The target is bacterial translation initiation factor IF-3.

Target sequence: MVVRRGTRQERVRLNAWIRAREVRLIDKDGKQVGIVKIEEALRRAREDFLDLVEIVPDSKPPVCRIIDYNKYKYEQKRRAKEARKKQKDVQQKEIRLSPVISDHDYNFKKNHIENFLKDGNRVKVTIKFKGRQIIHPEKGRQVLEKLTQDLSSVGTVEGNSRWQGKWLQVFFKPI

Starting minibinder: QNAVEILEAILESLRGLSNAERIRASRRIVRALRRMAASADPETARDLREVIGILLHIIEYLEEEERKARRRRAQ

All structures here are modelled, and every effect on binding is a computed prediction rather than a measurement.

The first variant carries L11V, in the binder's first helix, where leucine packs against target P137. Predicted affinity rises, and this becomes the running best. V11 still reaches P137, so the contacts do not explain the gain, though the shorter side chain may fit the proline ring more comfortably.

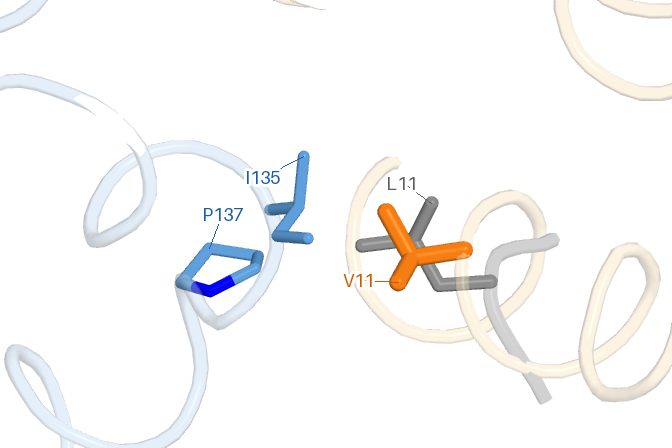
L11V beside target I135 and P137, with the old side chain in gray, the new one in orange and target residues in blue. Each close-up shows one of several predicted models, with close polar atoms joined by dashes; the text counts only contacts that most of the models share.

V11Y and E50Y come together. V11 rests on target P137, while E50, in the binder's third helix, packs and forms a salt bridge with target R162 and hydrogen-bonds to the backbone of W163. Predicted affinity falls sharply. The complex cannot be modelled with confidence, so neither tyrosine has reliable contacts. Added bulk and the lost charge are both plausible causes.

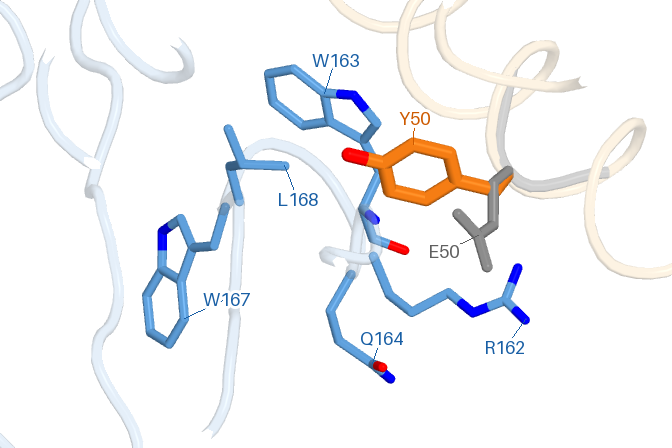
E50Y near target R162 and W163, with the variant overlaid on the earlier pose.

L7A and E8N change neighbors in the first helix. L7 lies against target P137 and W163, and E8 packs on E138 and R141, forming a salt bridge with the arginine. The result is a steep fall in predicted affinity. No dependable pose emerges, perhaps because hydrophobic packing and a charge pair disappear together.

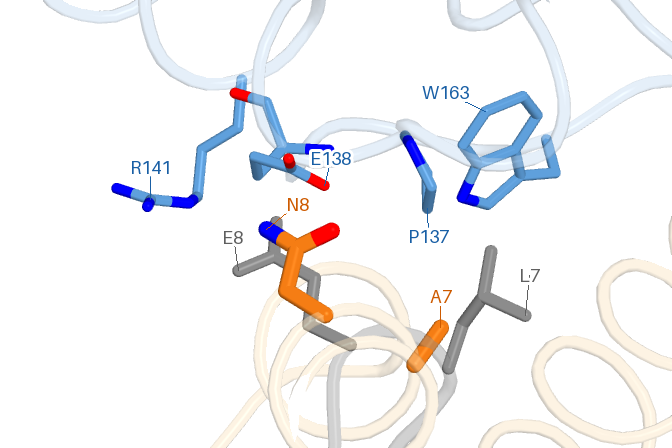
L7A and E8N with target P137, E138, R141 and W163.

V11A is paired with E50K, replacing the valine on target P137 and the glutamate that engages R162 and W163. Predicted affinity falls a long way. The binder adopts a different pose, in which neither new residue holds a steady contact. Lysine would be expected to repel R162, and alanine may be too short for P137, but their effects cannot be separated.

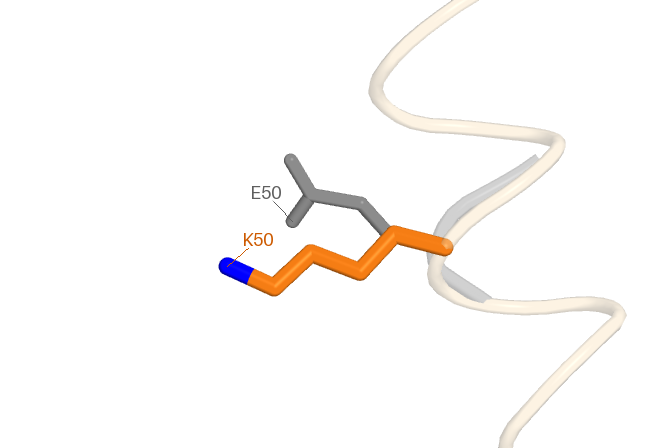
E50K, with the earlier binder overlaid on the new pose and no target residue near enough to draw.

The next variant combines L7A and E50Y, at positions that both touch target W163, with L7 also meeting P137 and E50 pairing with R162. Again the fall in predicted affinity is large. The model offers no trustworthy placement. Each mutation has appeared only in pairs, so either or both could be responsible.

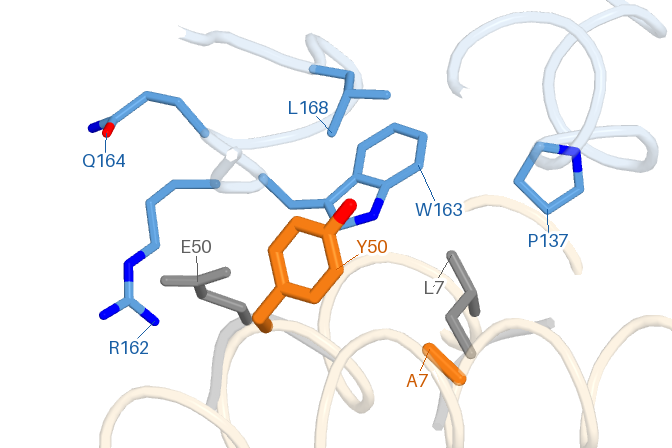
L7A and E50Y near target P137, R162 and W163, with the variant overlaid on the earlier pose.

E50D shortens the acid that pairs with target R162 and hydrogen-bonds to the W163 backbone. Predicted affinity holds about level, and the running best keeps E50. Aspartate preserves the salt bridge and packs on W163, although the hydrogen bond goes and binder I58 leaves target I135. The negative charge seems to matter more here than the exact length.

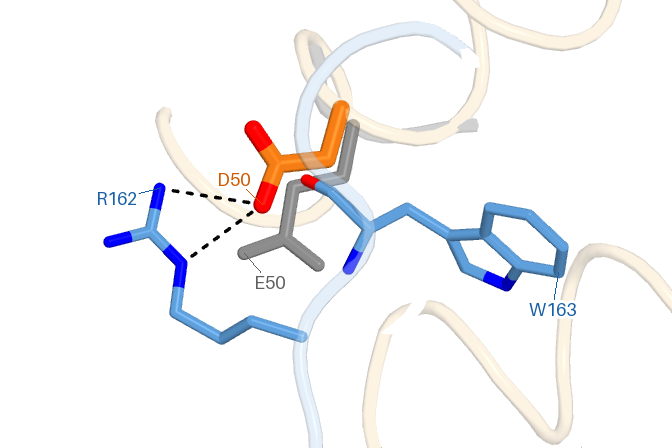
E50D with target R162 and W163.

E8A trims the glutamate that lies along target E138 and forms a salt bridge with R141. This brings a large fall in predicted affinity. Alanine only grazes R141, and the third helix loses contacts too: binder I54 with target K166, H57 with G165, and Y61 with I134. E8 may therefore help seat the whole binder.

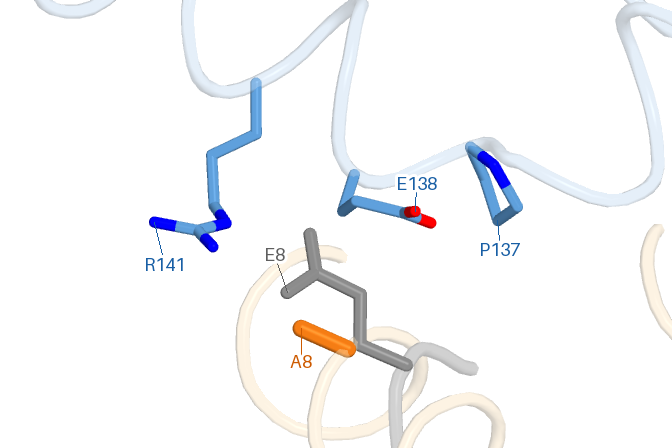
E8A with target P137, E138 and R141.

A3S alters a position near the start of the first helix, where alanine has no steady contact with the target. Predicted affinity rises, so S3 joins V11 in the running best. Serine brushes target R162 and W163, while binder E50 gives up its hydrogen bond to the W163 backbone. A small hydroxyl may suit this partly polar edge, but such light contact explains little.

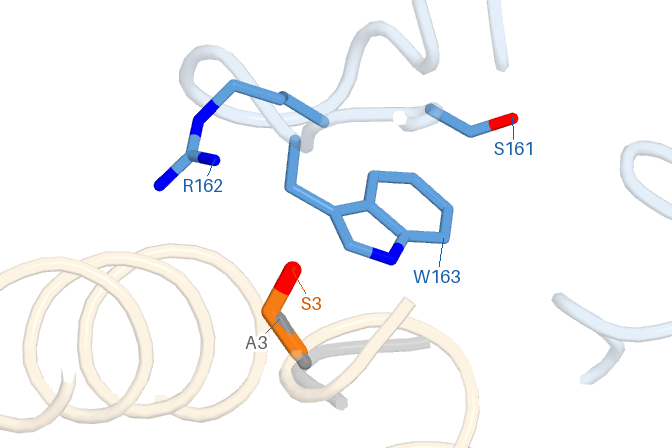
A3S with target S161, R162 and W163.

In the third helix, I58V takes a carbon from the side chain that packs on target I134 and I135. Predicted affinity falls. Valine retains I134 but misses I135, suggesting that isoleucine's extra reach helps cover this hydrophobic patch.

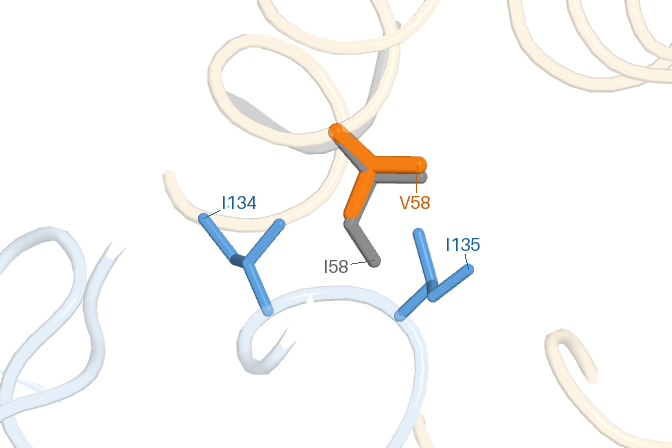
I58V with target I134 and I135.

E50T puts a short, neutral residue in place of the glutamate that packs and pairs with target R162. Predicted affinity falls heavily. Threonine touches W163 but forms no salt bridge, and binder R46, I54 and H57 lose their packing on target R162, K166 and G165, respectively. Since the similarly sized aspartate is tolerated, the missing charge is the likely cause.

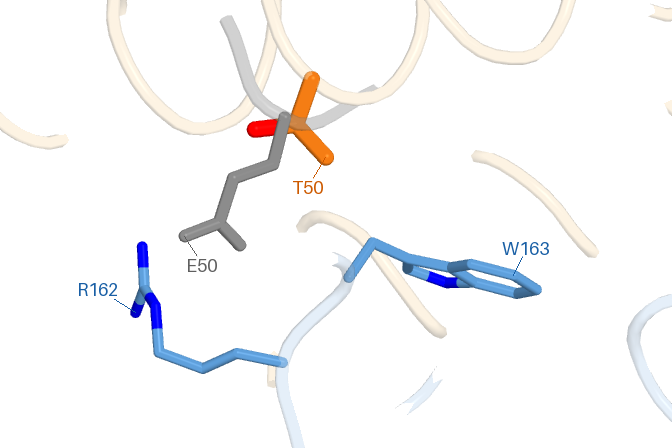
E50T with target R162 and W163.

H57Y enlarges a third-helix ring that, in the running best, contacts target I134, G165 and K166. The variant shows a fall in predicted affinity. Tyrosine stays against G165 and K166 but loses I134, so the smaller histidine may fit better between the target's helix and loop.

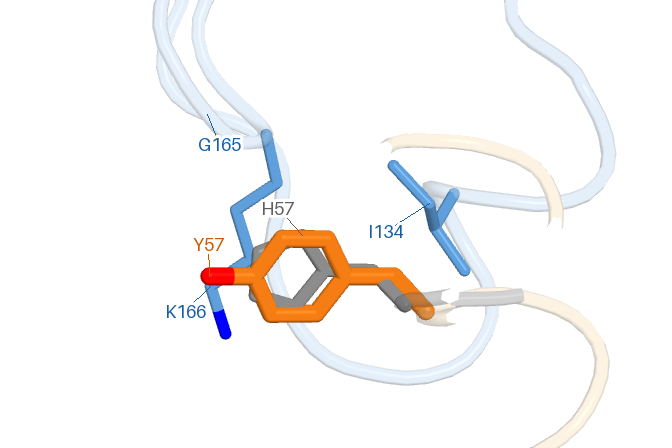
H57Y with target I134, G165 and K166.

D47Y replaces the other third-helix acid that forms a salt bridge with target R162. Predicted affinity falls steeply. With the binder's placement uncertain, no new contacts can be assigned. The cause could be less negative charge near R162, the bulk of the ring, or both.

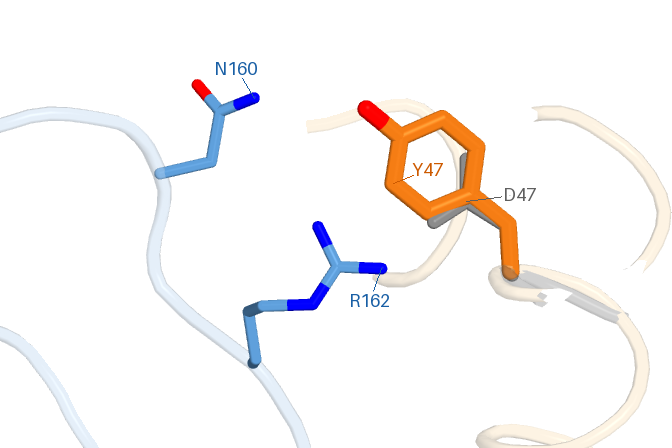
D47Y near target N160 and R162, with the variant overlaid on the earlier pose.

E8L substitutes a hydrophobic side chain for the glutamate that packs on target E138 and pairs with R141. A large fall in predicted affinity follows. The model settles on no reliable pose. Leucine has much of glutamate's size, but is probably a poor partner for these charged residues.

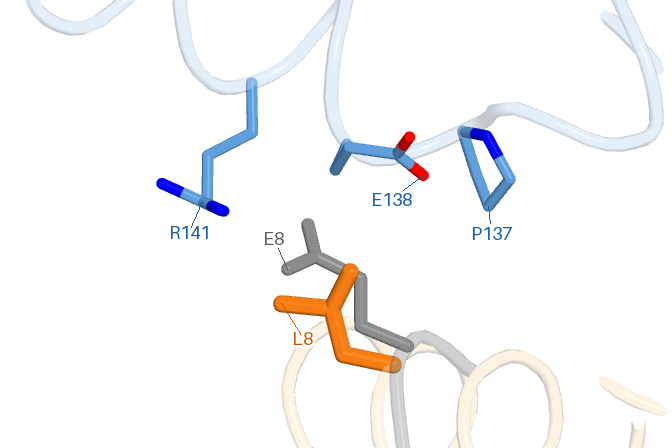
E8L near target P137, E138 and R141, with the variant overlaid on the earlier pose.

E8Y places an aromatic ring at the same site, where glutamate meets target E138 and R141. Predicted affinity falls far below that of the running best. Tyrosine packs on both residues, binder E5 picks up a salt bridge with R141, and binder L62 reaches target I135, while I54 loses K166. Apparently neither packing nor a nearby acid makes up for glutamate at position 8.

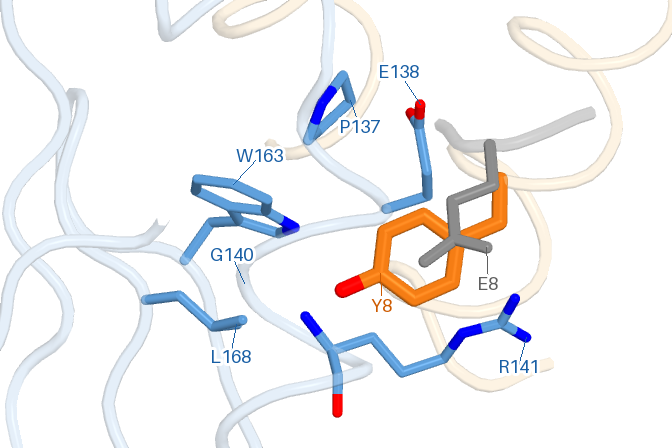
E8Y with surrounding target residues, including P137, E138 and R141.

E8R and V11I reverse the charge facing target E138 and R141 and lengthen the side chain on P137. Predicted affinity falls. I11 keeps the proline contact, and R8 packs on R141, bringing like charges close. Repulsion may contribute, yet the loss is milder than with neutral residues at position 8, so charge cannot be the whole story. The part played by V11I is unresolved.

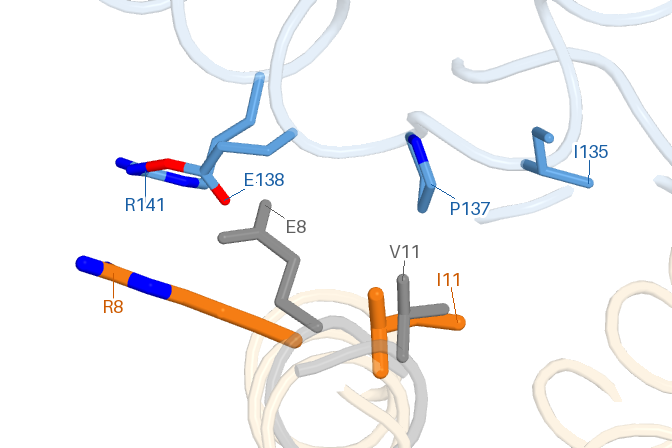
E8R and V11I with target I135, P137, E138 and R141.

E50D and I54A shorten two third-helix residues: E50 packs and pairs with target R162, and I54 touches I134, W163 and K166. Predicted affinity rises, and both mutations enter the running best. D50 keeps the R162 salt bridge and packs on W163, which is now A54's only partner. Binder E8 gains contact with target P137, while D47 loses its salt bridge to R162. Smaller side chains may let the binder settle differently around W163. E50D alone made little difference, but that was before A3S, and I54A is never tested alone, so the gain belongs to the pair.

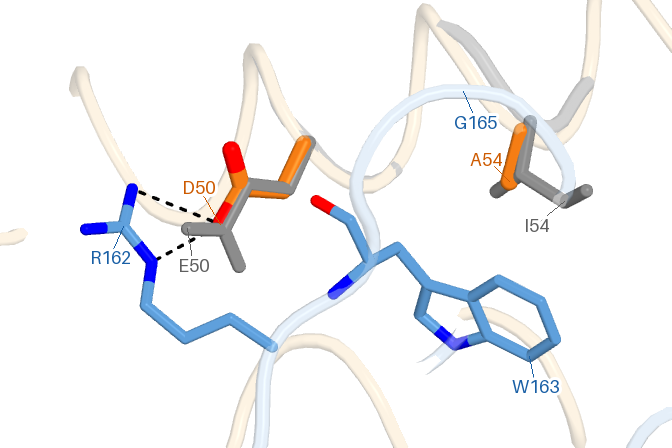
E50D and I54A near target R162, W163 and G165, with the earlier binder overlaid on the new pose.

The best design overall carries A3S, L11V, E50D and I54A. Its predicted affinity is far above that of the starting design, and its interface is modelled with confidence.

Final sequence: QNSVEILEAIVESLRGLSNAERIRASRRIVRALRRMAASADPETARDLRDVIGALLHIIEYLEEEERKARRRRAQ

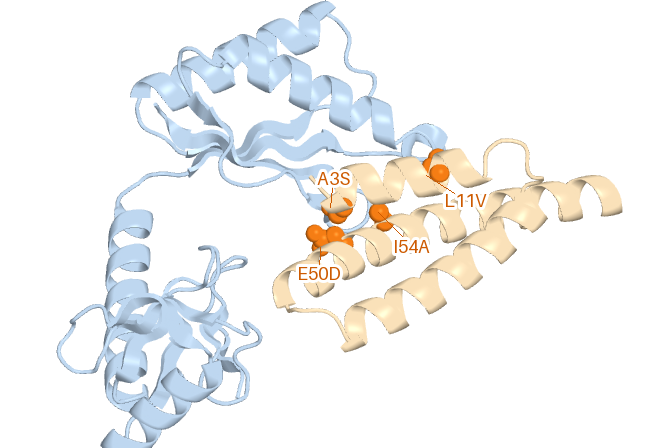
The final complex, with the target in pale blue, the binder in pale orange and side chains that differ from the start as orange spheres.

Against this target, the predictions favor two acidic anchors on the binder: glutamate at position 8 for target R141, and aspartate or glutamate at position 50 for R162. Every variant that removes either charge has lower predicted affinity. Tyrosine at 47 is also disfavored, although the best design manages without a salt bridge from D47.

Around these anchors, the predictions favor modestly sized hydrophobic residues. Binder L7 covers target P137 and W163, though it is never mutated alone. Valine is preferred to leucine at 11, against P137, and alanine at 54 suits W163 when paired with D50. Toward target I134 and its neighbors, isoleucine outperforms valine at 58 and histidine outperforms tyrosine at 57, while serine is favored over alanine at the peripheral position 3. Binder Q1, V4 and Y61 also contact the target but remain untested. The main things to avoid are neutral or positive residues at the acidic anchors and new bulky rings in the interface, as every variant that adds a tyrosine is predicted to bind more weakly.